The target is a NIPSNAP domain-containing protein from Actinomycetes.

Target sequence: MILEIRTYRLKPGTTDDFVRVMREEAVPMLEKAGIRVVDCGSSLVAEEGHEEAYLIRAFASLDEHREQEEAFYASDTWRRGPREGVVSRIESYHSIVIETPEEAAAILRRD

Starting nanobody, numbered sequentially along its chain: QVQLVESGGGVVQTGDSLMLSCTVSGHDDDFDKVGWFRQTPRKQREFVAAIINIDGKTIYGNSVKGRFTVSRDNAKNMVYLRMNSLKPEDTAVYFCAVSFDLGTYVRRAESYSYWGQGTQVTVSS

The predicted pose of the binder on its target:
Amino acid sequence: MILEIRTYRLKPGTTDDFVRVMREEAVPMLEKAGIRVVDCGSSLVAEEGHEEAYLIRAFASLDEHREQEEAFYASDTWRRGPREGVVSRIESYHSIVIETPEEAAAILRRD
Amino acid sequence: QVQLVESGGGVVQTGDSLMLSCTVSGHDDDFDKVGWFRQTPRKQREFVAAIINIDGKTIYGNSVKGRFTVSRDNAKNMVYLRMNSLKPEDTAVYFCAVSFDLGTYVRRAESYSYWGQGTQVTVSS
């Protein structure tokens, strides 16, 4: 299984609104598009006073990661939906893509 | 409609410099990244450089790193590719392309949604 771990550095004061937009708008749209969202939320630790958030998504393979990411972000659903609420609140983003056992996603997901 | 227009191509000699420009128009949303690609008749389209709008991060293809610089002017909706120390192997049609996504595959042509028609750069010996 492939996990994408994305981190965001947020504009000051935007963390609560960013996480709300992610959970209420972006995540449901990702899932409707067939993309498995493992979790998203805010960082518990503020490195040098920065506000930070994360998004974890799961894929069966690197090919699936590439295909689903390209299709979703090119879609009108993304562009006319949550894009503005997400992009307007971030200063930067960074992703790593790793291979894990299948059960890792279930363990990471919190209810 | 999003439109991209490249300019600044031409015929130059080995060792010369050129600056290409890309004007992006016809959109209400800010694009996330601009990529430069080049095409020769016998090769697949090659990644040259990209700039990420959110933080200004730049990415370069191995064959141009250290010689080319990508930059932007948000006030004019323009992106530039400064090409120094040009070589005959830099001869190609150069395209700019834009994406509105937060994707990870910056070097892939398929990650870009809108493309210009291209501008020819020819570097003679």

None of these binders has been made or assayed, and all structures and effects on binding are computed predictions.

## Trial 1: Asp101→Ser

Asp101→Ser, in the binder's CDR3, is predicted to stabilize the complex. Both side chains rest against target Tyr73, but serine also hydrogen bonds to target Glu70. Replacing a negative charge near a glutamate with a hydroxyl plausibly explains the gain, which comes despite the loss of binder Arg108's salt bridge to Glu70 and some contacts of binder Phe100. Ser101 is carried forward.

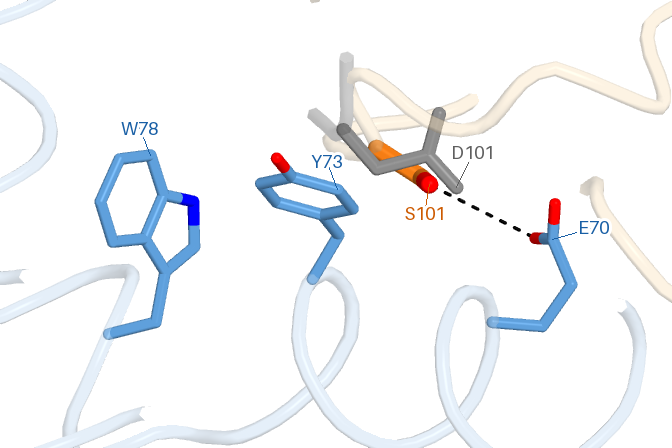
Asp101→Ser beside target Glu70, Tyr73 and Trp78, with the old side chain gray, the new one orange and target residues blue. The close-ups each come from a single predicted structure, whose polar contacts are dashed; the text goes by what most predictions agree on, which may be fewer bonds.

## Trial 2: Phe100→Tyr

With Phe100→Tyr in CDR3, the modelled interface is about as good as in the best design so far. Either ring lies against target Arg79, and the added hydroxyl finds no steady partner. A salt bridge appears between binder Asp28 and Arg79 without a clear benefit. Phe100 stays.

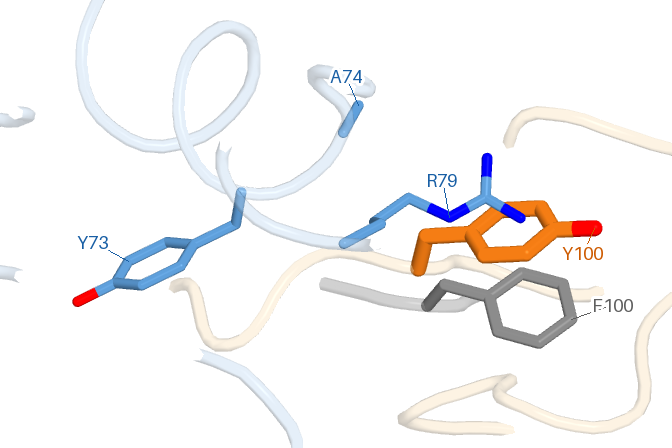
Phe100→Tyr near target Tyr73, Ala74 and Arg79.

## Trial 3: Tyr105→Gly

Tyr105→Gly, also in CDR3, is predicted to be severely damaging. The tyrosine hydrogen bonds to His65 and covers both His65 and Arg66 on a target helix, whereas glycine makes no lasting contact. Neighboring binder Thr104 also loses its hydrogen bonds to target Glu69, suggesting that the ring helps hold this stretch of the loop in place. Tyr105 is retained.

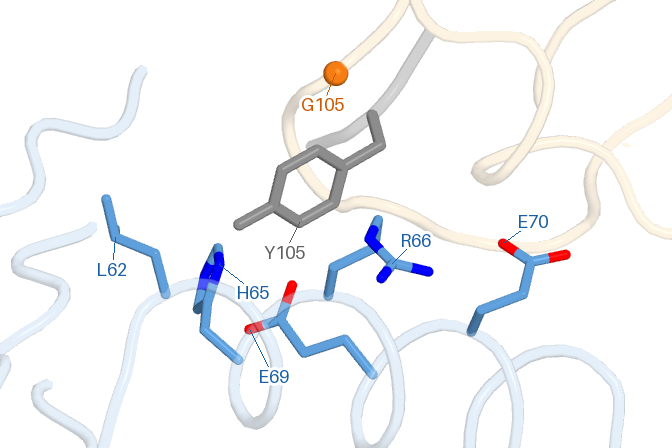
Tyr105→Gly with target Leu62, His65, Arg66, Glu69 and Glu70.

## Trial 4: Asp55→Phe + Lys57→Trp + Leu102→Phe

The modelled interface deteriorates sharply with Asp55→Phe + Lys57→Trp + Leu102→Phe. In CDR2, position 55 trades target Ser92 for Ile90 and Tyr93, while Trp57 takes up the contact with Ser92. In CDR3, Leu102 nestles among target Tyr73, Trp78, Val87 and Tyr93, but phenylalanine reaches only Val87 and Tyr93. Binder Thr104 again loses its hydrogen bonds to Glu69. The bulky rings may fit poorly, though the blame cannot be divided among them. None is kept.

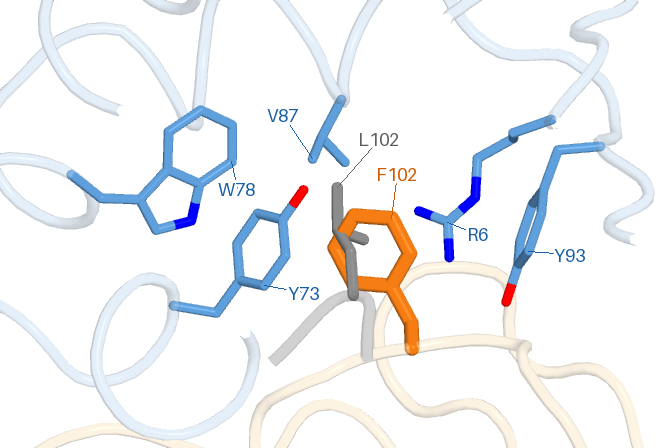
Leu102→Phe among target Arg6, Tyr73, Trp78, Val87 and Tyr93.

## Trial 5: Leu102→Arg

Leu102→Arg underperforms the best design so far in silico. The backbone hydrogen bond to target Arg6 survives, as does contact with Tyr93, but target Tyr73, Trp78 and Val87 are no longer engaged. Arginine also brings its positive charge close to Arg6. Lost hydrophobic packing and charge repulsion are the likely costs, and leucine remains.

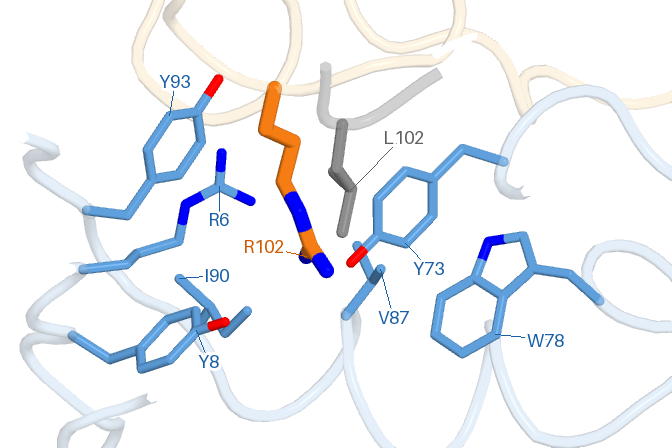
Leu102→Arg surrounded by target Arg6, Tyr8, Tyr73, Trp78, Val87, Ile90 and Tyr93.

## Trial 6: Phe100→Gln + Ser111→Asn

The CDR3 pair Phe100→Gln + Ser111→Asn is predicted to be tolerated, with no clear gain. Glutamine still lies along target Arg79 and adds a hydrogen bond to it. Asn111 touches target Glu70 but lacks the hydrogen bond that serine makes. The effects may offset each other, or both may be small. Neither mutation is adopted.

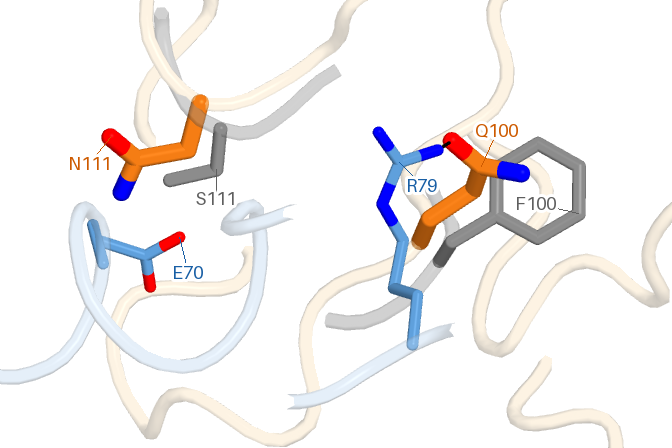
Phe100→Gln + Ser111→Asn with target Glu70 and Arg79.

## Trial 7: Asp55→Ile + Phe100→Gly

Asp55→Ile + Phe100→Gly is predicted to destabilize the complex greatly. Ile55 meets target Ser92 just as aspartate does. Gly100, however, only grazes target Tyr73, Trp78 and Arg79, giving up the ring's packing against Arg79, and binder Arg108 comes away from target Arg66. The missing side chain at 100 is the more obvious suspect, but neither mutation is tried alone. Both are discarded.

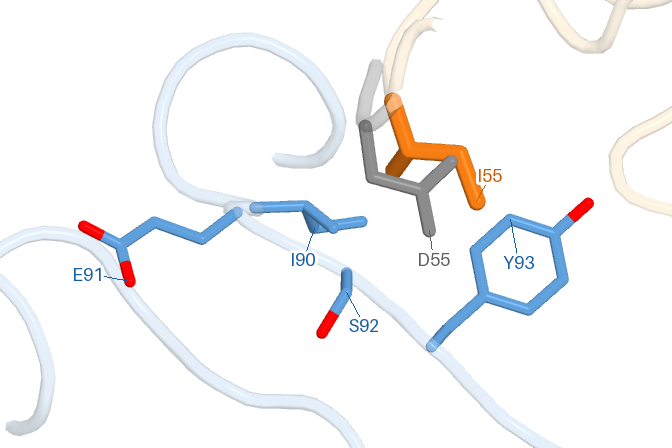
Asp55→Ile next to target Ile90, Glu91, Ser92 and Tyr93.

## Trial 8: Asp29→Ser + Phe100→Tyr

Asp29→Ser + Phe100→Tyr performs about level with the best design so far in silico. Asp29, in CDR1, only brushes target Arg79 and Arg83, so little is lost when serine makes no stable contact. Tyr100 behaves as in trial 2, lying against Arg79 while binder Asp28 gains a salt bridge to it. The pair is not carried forward.

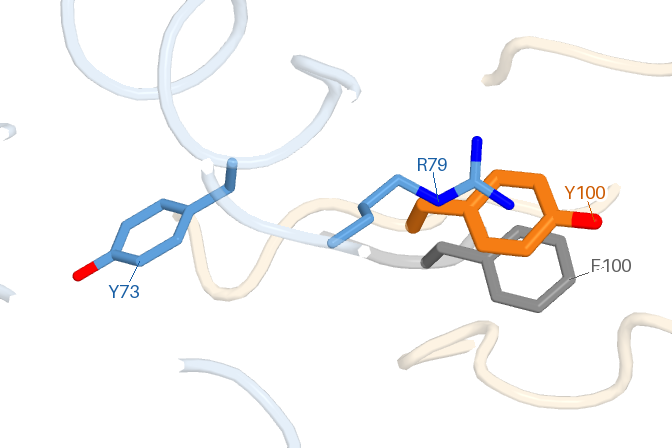
Phe100→Tyr beside target Tyr73 and Arg79.

## Trial 9: Arg108→Ser + Ser111→Arg

With Arg108→Ser + Ser111→Arg in CDR3, the modelled interface deteriorates. Arg108 leans on target Arg66 despite their like charges, and serine abandons that contact. Arg111 now reaches Arg66 and hydrogen bonds to its backbone, but the bond from Ser111 to target Glu70 is gone. Binder Thr104 loses its hydrogen bonds to Glu69 and binder Leu102 slips off Val87, so moving the arginine appears to unsettle the wider loop. Both mutations are dropped.

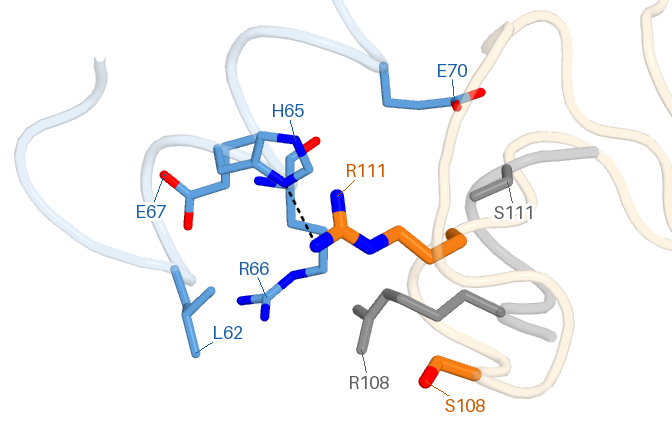
Arg108→Ser + Ser111→Arg with target Leu62, His65, Arg66, Glu67 and Glu70.

## Trial 10: Asp29→Pro

Asp29→Pro is predicted to be neutral. Proline gives up the aspartate's faint contact with target Arg79 and Arg83, and the other contacts are unchanged. Together with trial 8, this suggests that position 29 contributes little in this design. Asp29 stays.

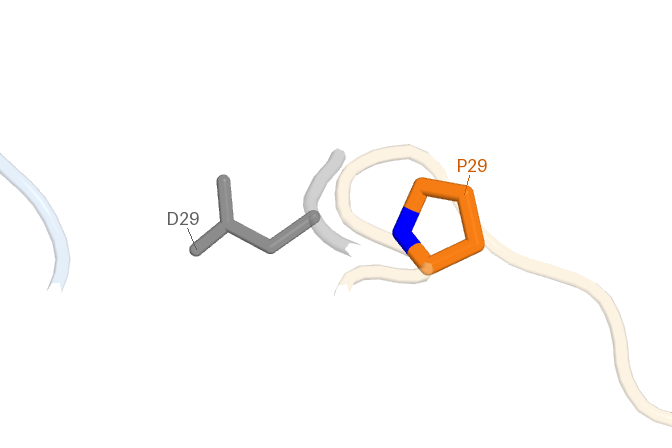
Asp29→Pro, with the old binder overlaid on the new pose and no target residue near enough to draw.

## Trial 11: Glu110→Ser + Ser111→Gln

Glu110→Ser + Ser111→Gln, in CDR3, outperforms the best design so far in silico. Glu110 has no regular partner on the target, whereas Ser110 takes over the hydrogen bond to target Glu70, which Gln111 only skims. Elsewhere, binder Lys33 gains a hydrogen bond to target Tyr93, and the backbone of binder Phe100 bonds to target Trp78 and Arg83. As in trial 1, removing an acid near Glu70 may help, though the two mutations are not separated. Both are carried forward.

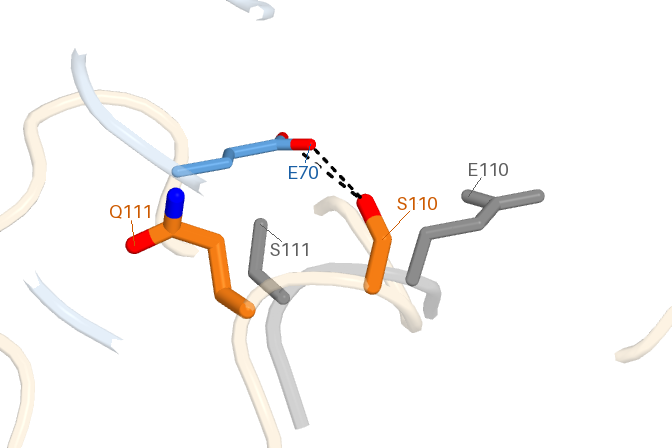
Glu110→Ser + Ser111→Gln around target Glu70.

## Trial 12: Leu102→Trp + Tyr105→Gln

Leu102→Trp + Tyr105→Gln is predicted to be highly damaging. Tryptophan adds packing against target Arg6, Tyr8 and Ile90 but loses Trp78, and the binder shifts its pose. Gln105 keeps none of the tyrosine's contacts with target His65 and Arg66. Either an oversized residue at 102 or the missing ring at 105 could be responsible, and touching more of the target at one position does not rescue the design. Neither mutation is kept.

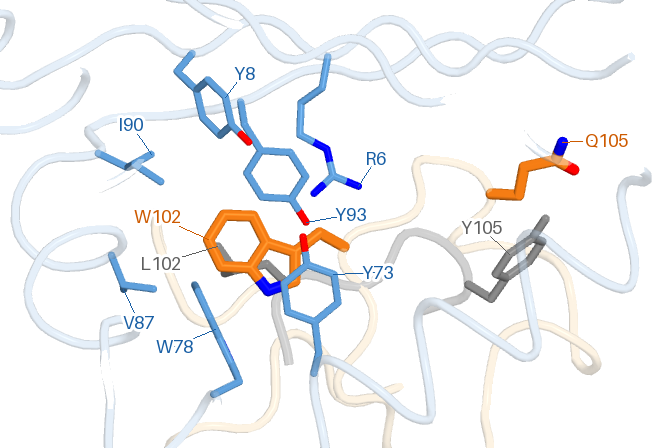
Leu102→Trp + Tyr105→Gln, with target Arg6, Tyr8, Tyr73, Trp78, Val87, Ile90 and Tyr93 drawn.

## Trial 13: Asp30→Tyr + Phe100→Tyr + Ser101→Leu

Asp30→Tyr + Phe100→Tyr + Ser101→Leu underperforms by a wide margin in silico. In CDR1, Tyr30 keeps the backbone hydrogen bond to target Arg83 and spreads over Arg83, Val87 and Ser88. Leu101 extends from target Tyr73 to Glu70 and Ala74. Position 100, however, loses its backbone bonds to Trp78 and Arg83, and binder Lys33 lets go of Tyr93. Since Tyr100 is tolerated in earlier trials, the added bulk at 30 or 101 is the likelier cause. The set is discarded.

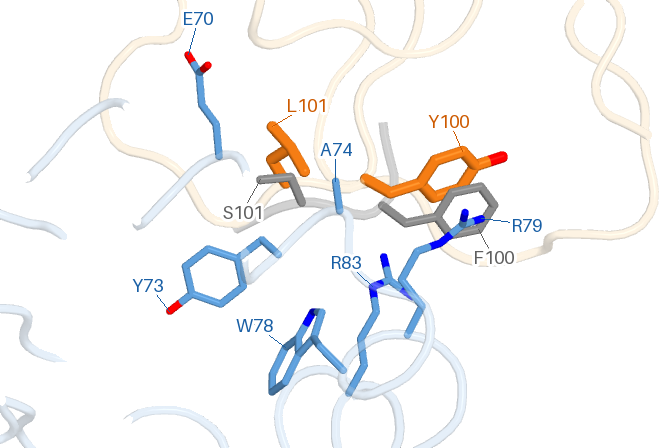
Phe100→Tyr + Ser101→Leu with target Glu70, Tyr73, Ala74, Trp78, Arg79 and Arg83.

## Trial 14: Asp32→Glu

Asp32→Glu, in CDR1, is predicted to destabilize the complex. Both acids form a salt bridge with target Arg83. With glutamate, binder Asp30 gains a bridge to target Arg79, but the Lys33 hydrogen bond to Tyr93 and the Phe100 backbone bonds to Trp78 and Arg83 disappear. The extra methylene may preserve the charge pair only by displacing its neighbors. Asp32 is retained.

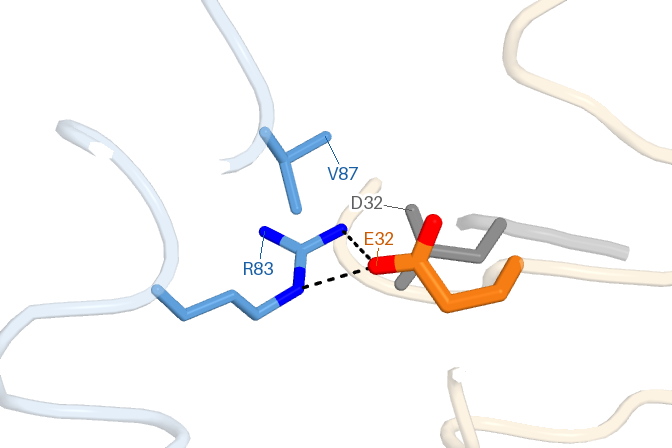
Asp32→Glu beside target Arg83 and Val87.

## Trial 15: Gly103→Ala

The modelled interface deteriorates with Gly103→Ala in CDR3. Glycine makes only glancing contact with target Arg6, Glu69 and Tyr73, while alanine sets its methyl against Glu69. Binder Phe100 loses its hold on target Arg83, and Lys33 its bond to Tyr93. A purely nonpolar group may suit this spot beside a carboxylate poorly. Gly103 remains.

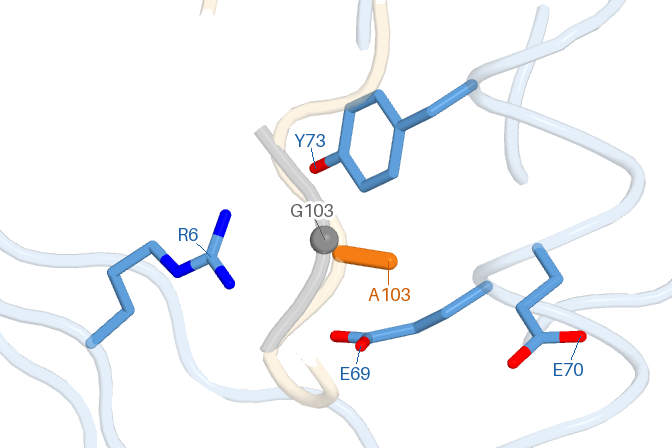
Gly103→Ala among target Arg6, Glu69, Glu70 and Tyr73.

## Trial 16: Lys33→Arg + Lys57→Arg + Phe100→Tyr

Lys33→Arg + Lys57→Arg + Phe100→Tyr is predicted to be advantageous. Arg33, in CDR1, maintains the hydrogen bond to target Tyr93. In CDR2, Lys57 hardly reaches target His94, but arginine, with its longer reach and additional donors, bonds to the backbone of Tyr93. Tyr100 keeps the packing against target Arg79 and Arg83 and the backbone bond to Trp78, gaining a hydrogen bond to Arg79 while losing the backbone bond to Arg83. Binder Asp29 also forms a salt bridge with Arg83. No mutation can be credited alone, and all three are carried forward.

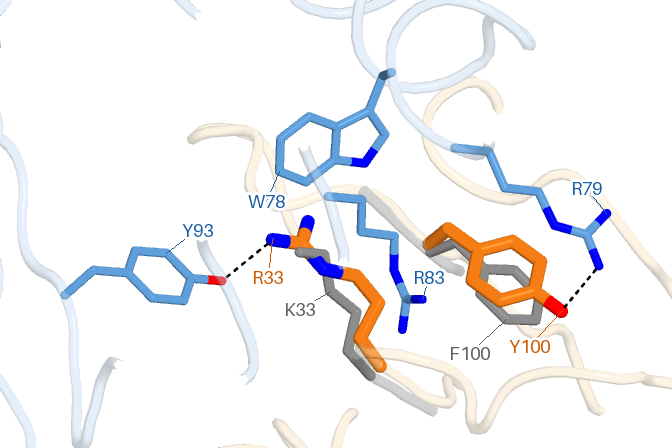
Lys33→Arg + Phe100→Tyr with target Trp78, Arg79, Arg83 and Tyr93.

## Trial 17: Gly103→Ser

Gly103→Ser is predicted to be tolerated, without improving on the best design so far. Serine fits against target Glu69 and Tyr73, and binder Tyr105 and Arg108 gain contact with Glu70, while Leu102 loses Val87. Size alone therefore seems not to explain the alanine result. A hydroxyl may suit the polar surroundings better, although the two trials start from different designs. Glycine stays.

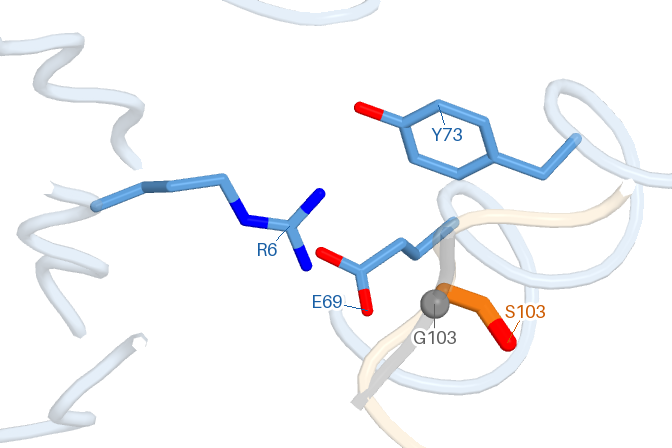
Gly103→Ser beside target Arg6, Glu69 and Tyr73.

## The final design and the target's preferences

The best design overall comes from trial 16 and carries Lys33→Arg + Lys57→Arg + Phe100→Tyr + Asp101→Ser + Glu110→Ser + Ser111→Gln. It far outperforms the starting nanobody in silico, and its interface is predicted with confidence.

Final sequence: QVQLVESGGGVVQTGDSLMLSCTVSGHDDDFDRVGWFRQTPRKQREFVAAIINIDGRTIYGNSVKGRFTVSRDNAKNMVYLRMNSLKPEDTAVYFCAVSYSLGTYVRRASQYSYWGQGTQVTVSS

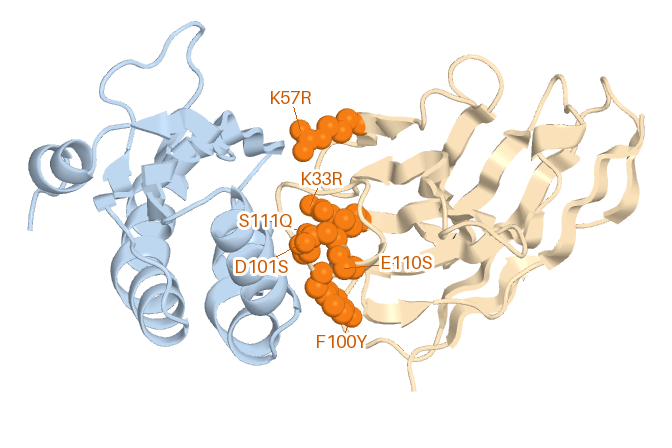
The whole final complex, with the target pale blue, the binder pale orange and side chains that differ from the start as orange spheres.

The predictions favor a binder built around CDR3. Position 102 suits a medium-sized aliphatic residue, leucine, lying among target Tyr73, Trp78, Val87 and Tyr93 with its backbone bonded to Arg6. Position 105 needs its tyrosine against target His65 and Arg66, next to Thr104 bonded to Glu69. Position 100 accepts phenylalanine, tyrosine or glutamine, all long enough to lie along target Arg79.

Around this core, the models favor small, neutral hydroxyl residues at 101 and 110 near target Glu70, glycine or serine at 103, and aspartate at 32 facing target Arg83. At the target's strand, the best design rests Ile54 on Val87, Ile90, Glu91 and Tyr93 and offers Tyr93 hydrogen bonds from arginines at 33 and 57, though these positions are never varied alone.

The predictions argue against acids near Glu70, a positive charge at 102, glycine at 105, a longer acid at 32 and alanine at 103. Designs with a ring at 102, glycine at 100 or several bulkier residues at once also fare poorly, though only combinations are tried. New contacts are best avoided when they cost the CDR3 loop its existing hold on the target.